# Reshaping a nanobody against a DUF6916 family protein

The target is a DUF6916 family protein from an uncultured Litoreibacter species.

Target sequence: MFDFEPDHFEQIIGQQVLVSDGQNQLTLIVEDVKIRDKGPATSSLGAPATPSGFRQSFSVGLRGPVDPILPDRVCQMELPRFGVHELFISPYSADDAGTYYEIVFA

Starting nanobody, numbered sequentially along the chain: QVQLVESGGGLVQPGGSLRLSCAASRSIAGFDRVGWYRQAPGKERESVASHFRSGRTYYADSVKGRFTISRDNAKNTVYLQMNSLKPEDTAVYYCTTYNKPERERSWGQGTQVTVSS

The predicted pose of the binder on its target:
């Protein structure tokens, strides 16, 4: 697994990410990167937490279309500059303008 | 930080119903997402249902048509109505909330649901 750091996602803020869950393909837009204190103890439904190589835990916010809602799961994501990776995404909000996702790197 | 306390679990026969409740220590009206996860012995936690502040909902395929999530903002309570229960629904059920500004998730301690023939 590629060792992601905040700078990798900061380089692609505003850019498109293609996401596939095996049935749907969606385009998400990278909106922000937040540096976090040590995050929640567990990744509740995804791949195990990725150890070592991270300076701090961080989260990446992404905006997607109103429908469909991708559930909490590992998806294939094609990132600008960084290729295809399997990453756990979670919807954290949904309204009339879109569905908003996060990726947490512990 | 919000504290969450689940209740309403127990032992029930296949085909039965249970209603889980999740009491929050403060207002849930502003929370962008409230939801239920479950974890069966030896398995990873999985998302069962979510209710977004906009009124939109999500359900896992395994529970669609049988489970209904709701929130009562006046009572600061999230519910999961579980109908037509199956042995496969046996798990610890966790309530979770998500607060958009901090993108912080809170978890309850869980309530056991056992569906046994």
């Amino acid at each position: 697994m590629f060792d992601f750091e905040p700078d990798h996602f900061e380089q692609i803020i505003g850019q498109q990410v293609l996401v596939s869950d095996g049935q749907n393909q969606l385009t998400l837009i990278v909106e922000d990167v937040k540096i976090r204190d040590k995050g929640p103890a567990t990744s509740s439904l995804g791949a195990p937490a990725t150890p070592s190589g991270f300076r701090q835990s961080f989260s990446v916010g992404l905006r997607g279309p109103v429908d469909p809602i991708l559930p909490d799961r590992v998806c294939q994501m094609e990132l600008p500059r960084f290729g295809v990776h399997e990453l756990f995404i979670s919807p954290y909000s949904a309204d009339d303008a879109g569905t908003y996702y996060e990726i947490v790197f512990a | 930080q919000v504290q969450l306390v689940e209740s309403g679990g127990g032992l029930v026969q296949p085909g039965g119903s249970l209603r889980l409740s999740c009491a929050a220590s403060r207002s849930i009206a502003g929370f962008d997402r409230v939801g239920w996860y479950r974890q069966a012995p030896g398995k990873e936690r999985e998302s069962v249902a979510s209710h977004f502040r906009s009124g939109r909902t999500y359900y896992a395929d395994s529970v669609k048509g049988r489970f209904t999530i709701s929130r009562d903002n006046a009572k600061n309570t999230v519910y999961l109505q579980m109908n037509s229960l199956k042995p496969e629904d046996t798990a610890v059920y966790y309530c979770t909330t998500y607060n958009k500004p901090e993108r912080e998730r809170s978890w309850g301690q869980g309530t056991q649901v056992t569906v046994s023939s």

All structures and shifts in binding described here come from computation, not from measurement.

## 1. R33→F and F52→Y

In the binder's CDR1, R33 forms a salt bridge with target D72, hydrogen-bonds to the P91 backbone and rests against P91 and Y92. F52, in CDR2, lies against target I69, P91, S93 and A94.

The predicted effect of changing both is strongly negative, and no reliable binding arrangement emerges. Phenylalanine cannot pair with D72, and tyrosine's hydroxyl may crowd a snug site; either could be responsible.

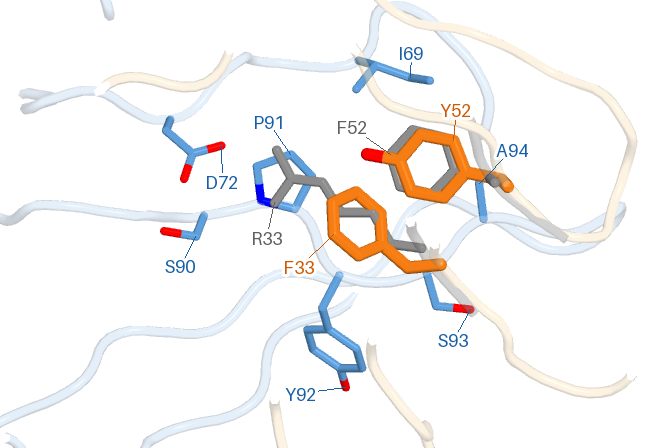
R33→F and F52→Y near target D72, P91 and A94, with old side chains gray, new ones orange and target residues blue. Dashes in these pictures mark polar contacts in a single prediction; the text goes by what most predictions agree on, which may be fewer bonds.

## 2. F52→E and Y98→G

This candidate replaces F52 along with the binder's Y98, a CDR3 residue that leans on target Y92 and hydrogen-bonds to target E102.

It is predicted to bind far worse, with no dependable placement on the target. Swapping one ring for a charge and deleting another probably strips away too much nonpolar contact.

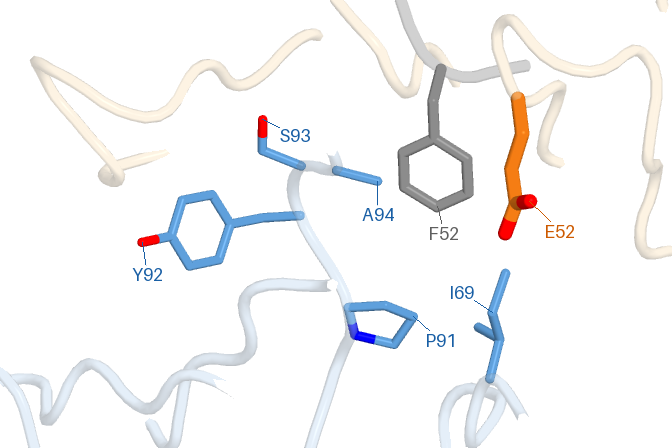
F52→E beside target I69, P91, S93 and A94.

## 3. R33→Y and R103→F

Two binder arginines become aromatic. R33 pairs with target D72, while R103, in CDR3, pairs with target D32, hydrogen-bonds to S59 and runs along K34 and Y92.

The combination is expected to hurt badly, and the complex cannot be modelled with confidence. Rings supply bulk but no positive charge, which likely leaves the target's aspartates poorly served.

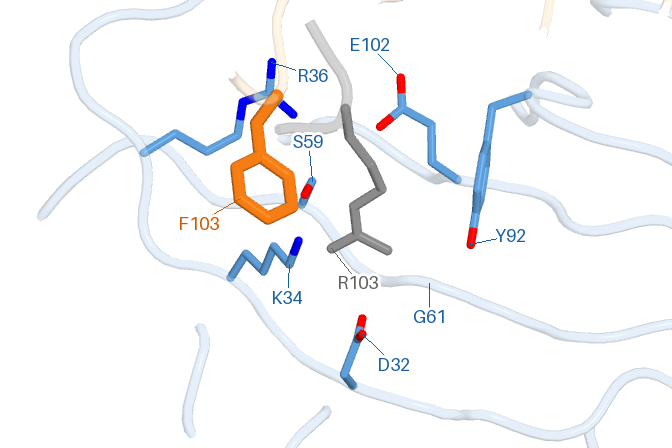
R103→F near target D32, K34, S59 and Y92, with the variant overlaid on the earlier pose.

## 4. Y58→S

The binder's Y58, in CDR2, rests against target P71. With serine there, predicted binding is essentially unchanged, so the baseline keeps tyrosine. The smaller residue touches target I69 instead, suggesting that the ring contributes little.

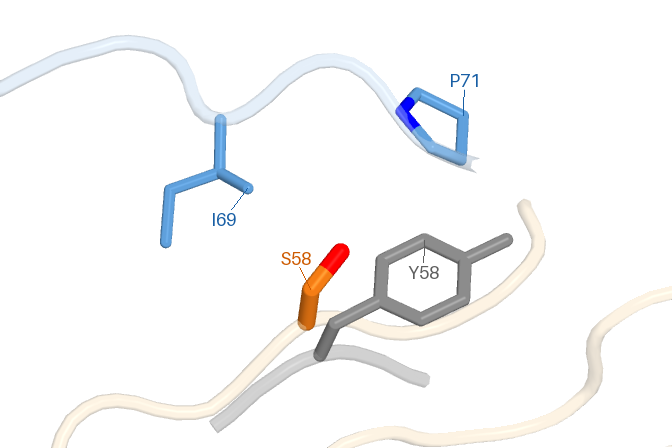
Y58→S beside target I69 and P71.

## 5. Y98→F

This change removes the hydroxyl from binder Y98, which contacts target Y92 and hydrogen-bonds to target E102.

The candidate is a better predicted binder and becomes the baseline. F98 loses the hydrogen bond but still touches Y92 and E102, and adds target S90. Binder R105 also gains a hydrogen bond to S90. A closer fit there may outweigh the lost bond in this version of the loop.

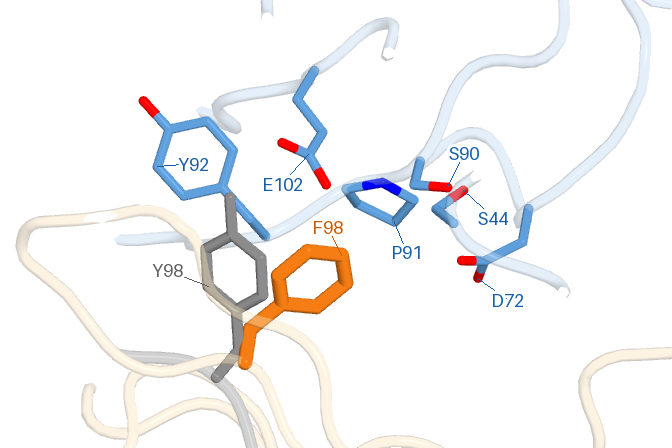
Y98→F among target S90, Y92 and E102.

## 6. R103→G

In the new baseline, binder R103 forms salt bridges with target D32 and E102, hydrogen-bonds to S59 and lies along K34 and Y92.

Removing its side chain has a negative predicted effect. Glycine only grazes target E102, and binder D32 slips off target S93. The arginine's polar network apparently more than repays the cost of sitting near the positively charged K34.

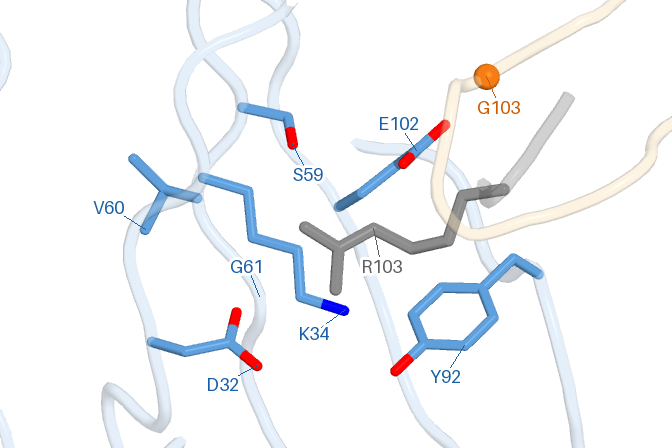
R103→G near target D32, K34, S59 and E102.

## 7. A29→S and D32→N

Both changes fall in CDR1. Binder A29 has no lasting contact with the target, and binder D32 sits against target S93.

Together they are expected to help, and both join the baseline. S29 stays clear of the target and N32 still touches S93, so the contacts do not explain the gain. Shedding a negative charge may suit this acidic target, but an effect of serine on the loop is also possible.

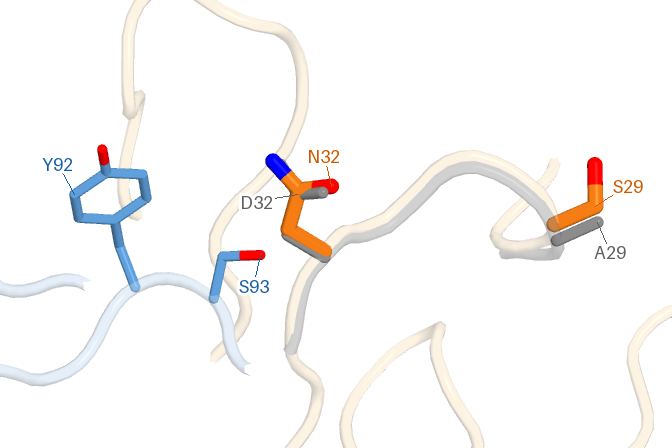
A29→S and binder D32→N, with target Y92 and S93.

## 8. R33→I

Here binder R33 changes alone, giving up the side chain that pairs with target D72 and hydrogen-bonds to the P91 backbone.

The isoleucine version is a much poorer predicted binder, with no trustworthy docked structure. A short, branched hydrocarbon can make neither polar interaction. Losing this arginine could therefore have been enough to account for candidates 1 and 3.

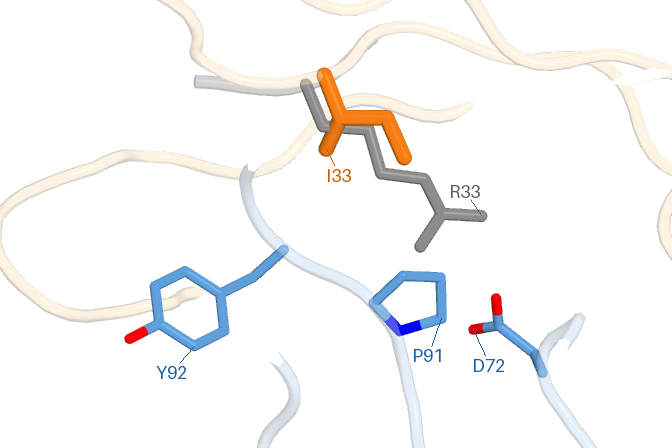
R33→I beside target D72, P91 and Y92.

## 9. N99→S

Binder N99 lies in CDR3 but makes no persistent target contact. The predicted effect of serine is neutral, and the baseline stands. S99 does not engage the target either, as might be expected of a swap between small polar residues away from the interface.

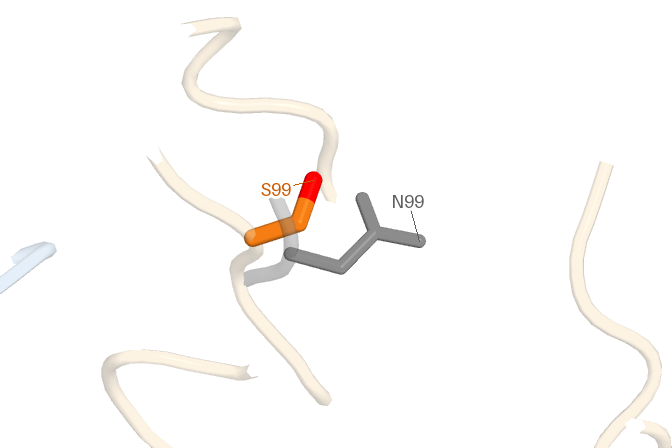
N99→S, with no target residue near enough to draw.

## 10. F52→V and F98→Y

Binder F52, against target I69, P91, S93 and A94, shrinks to valine. F98, against target S90, Y92 and E102, regains its hydroxyl.

This candidate is predicted to bind much worse and finds no convincing position on the target. Since the starting design docks with Y98, valine is the likelier cause: it may be too small to fill the ring's place. The pairing leaves that unproven.

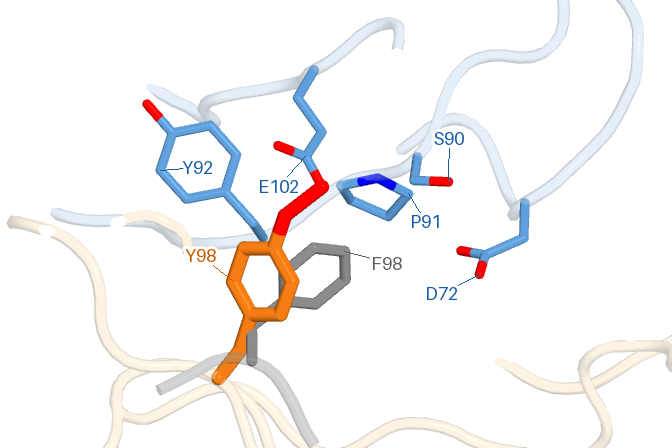
F98→Y near target S90, Y92 and E102.

## 11. R33→K and Y58→W

Lysine preserves the charge with which binder R33 meets target D72 and the P91 backbone. Tryptophan enlarges binder Y58, now touching target I69 and P71.

The pair is expected to hurt. K33 keeps the salt bridge and backbone hydrogen bond but leans on Y92 instead of P91, while W58 retains tyrosine's partners. Positive charge at 33 seems to preserve docking; the loss could reflect lysine's different fit or tryptophan's bulk.

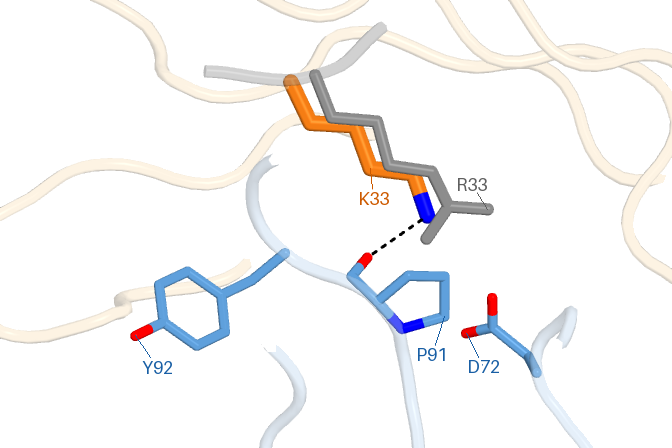
R33→K beside target D72, P91 and Y92.

## 12. R105→N

Binder R105, in CDR3, shares target D72 with R33 and hydrogen-bonds to target S90.

With asparagine, the predicted effect is sharply negative. N105 merely brushes target T42 and S43. Binder F98 also loses S90, and R103 loses target D32 and K34. The long, charged side chain probably anchors the loop and helps position its neighbors.

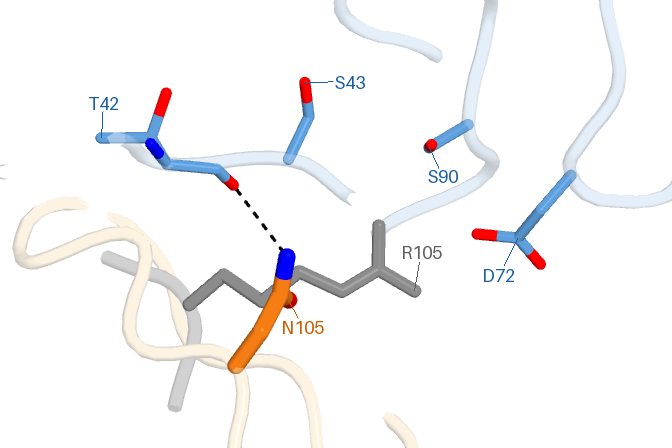
R105→N with target T42, S43, D72 and S90.

## 13. F52→Y and S54→K

In CDR2, binder F52 spans target I69, P91, S93 and A94. Nearby S54 hydrogen-bonds to the A94 backbone and touches target D95.

The result is a far poorer predicted binder. Y52 keeps S93 and A94 but loses I69 and P91. K54 drops the hydrogen bond and touches D95 without forming a salt bridge. Either larger side chain may disturb a close fit.

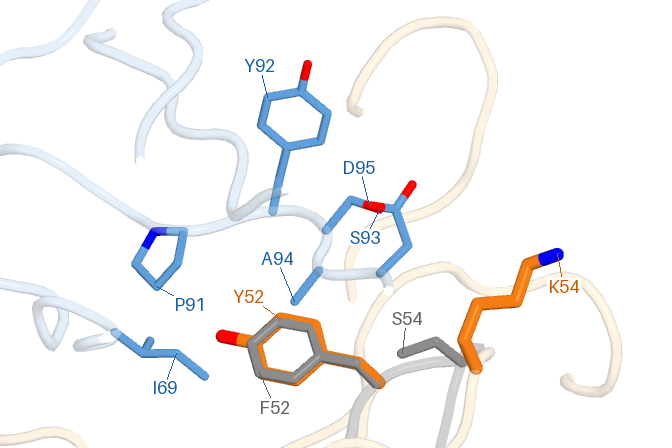
F52→Y and S54→K near target I69, P91, A94 and D95.

## 14. F98→Y and R105→T

Binder F98 contacts target S90, Y92 and E102, while R105 holds D72 and S90.

Changing both is expected to hurt greatly. The nanobody shifts on the target: Y98 recovers its hydrogen bond to target E102 but leaves S90, T105 makes no stable contact, and R103 parts from target D32. Given candidate 12, the missing arginine is a plausible main cause.

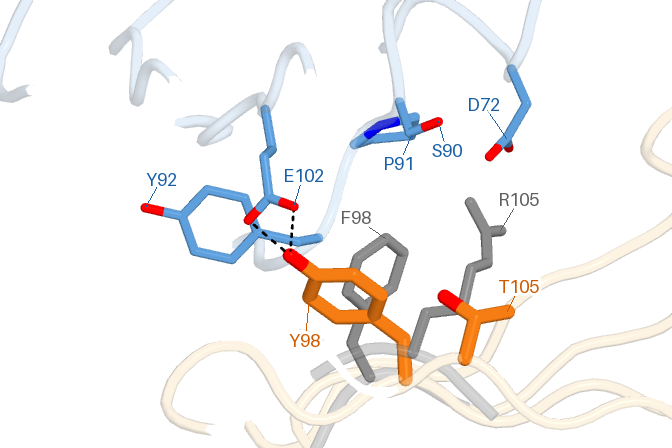
F98→Y and R105→T near target D72, S90, Y92 and E102.

## 15. T57→Q and R103→S

Binder T57, in CDR2, only skims target I69, whereas R103 engages target D32, K34, S59, Y92 and E102.

This candidate is predicted to bind worse. Q57 has no regular partner, and S103 manages only a hydrogen bond to target E102. Serine's lack of reach and charge is a likely explanation, although glutamine may contribute.

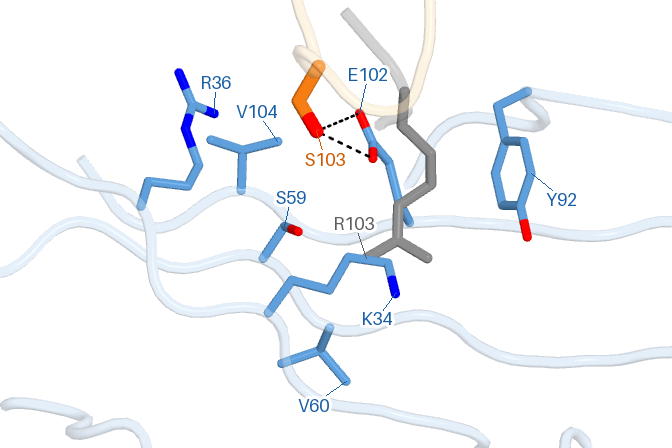
R103→S near target K34, S59, Y92 and E102.

## 16. R103→K

Lysine retains the positive charge that binder R103 presents to target D32 and E102.

The predicted effect is negative. K103 settles on no target residue, and binder R56 loses contact with target I69. Charge alone seems insufficient here: arginine's broad, flat guanidinium group can hydrogen-bond in several directions, a geometry that lysine's amine does not reproduce.

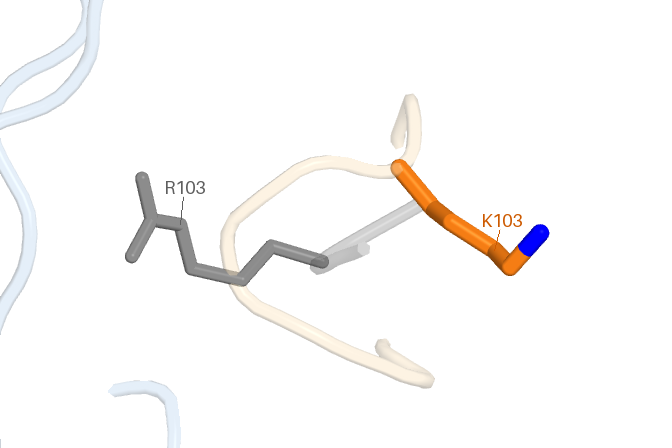
R103→K, with the old binder overlaid on the new pose and no target residue within drawing range.

## 17. F98→Y and K100→G

Binder F98 sits against target S90, Y92 and E102. K100, further along CDR3, has no consistent contact in the baseline.

The candidate is predicted to bind better, and both changes are carried forward. Y98 keeps all those partners and hydrogen-bonds to target E102. G100 stays off the target, but the binder's own E102 gains a salt bridge with target K34, and R103 no longer crowds that lysine.

Glycine may let the loop settle differently. Phenylalanine was favored at 98 in candidate 5, so the hydroxyl's value may depend on its surroundings; neither change can be credited alone.

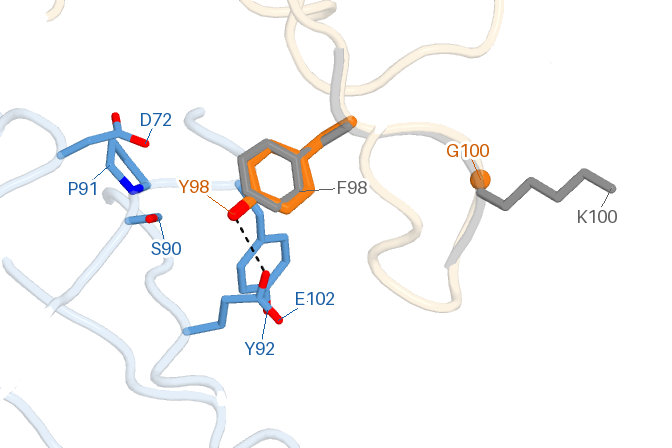
F98→Y and K100→G, with target S90, Y92 and E102.

## 18. R103→G

In the revised loop, binder R103 still pairs with target D32 and E102, bonds to S59 and lies along K34 and Y92, now near the positively charged R36.

Glycine makes this a poorer predicted binder. G103 has no enduring target contact, and binder Y37 fits less closely against target D72. Again, the arginine's network appears to outweigh any nearby repulsion.

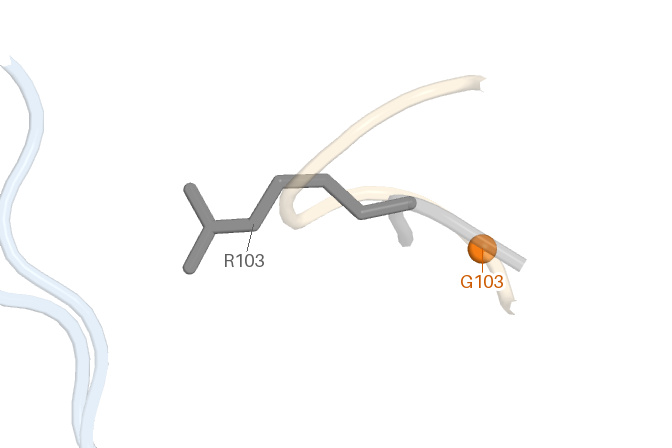
R103→G, with the old binder overlaid on the new pose and no target residue close enough to show.

## What this target wants

Candidate 17 is the best design overall and is predicted to bind far better than the start. It carries A29→S, D32→N and K100→G, with position 98 back at tyrosine.

Final sequence: QVQLVESGGGLVQPGGSLRLSCAASRSISGFNRVGWYRQAPGKERESVASHFRSGRTYYADSVKGRFTISRDNAKNTVYLQMNSLKPEDTAVYYCTTYNGPERERSWGQGTQVTVSS

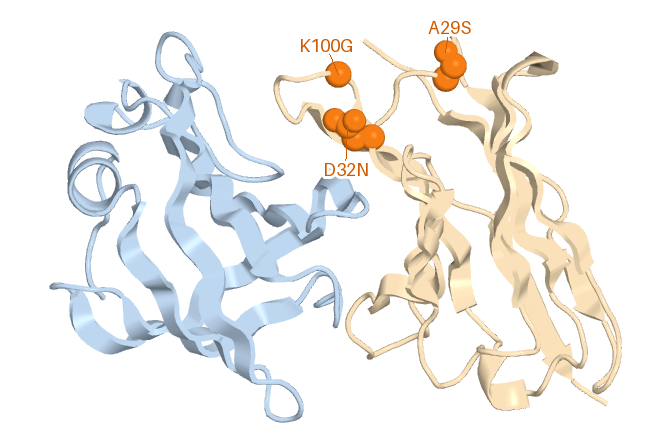
The whole final complex, with the target pale blue, the binder pale orange and side chains that differ from the start as orange spheres.

Above all, the predictions favor arginines facing the target's acidic residues. Binder R33 and R105 converge on target D72, while R103 links target D32, E102 and S59. Binder R56 pairs with target D67, though it was never varied.

They also favor aromatic rings along the target's S90 to A94 strand: phenylalanine at binder position 52, and phenylalanine or tyrosine at 98, depending on the loop. Every replacement of F52 came with a large predicted loss, though always alongside another change. Small, polar S54 suits the neighboring backbone in the models.

Binder positions 58 and 99 tolerate serine, and the predicted gains include uncharged residues at 32 and 100, each introduced as part of a pair. What the predictions argue against is shortening or neutralizing the anchoring arginines, assuming lysine can stand in for them, or disturbing the fit around F52.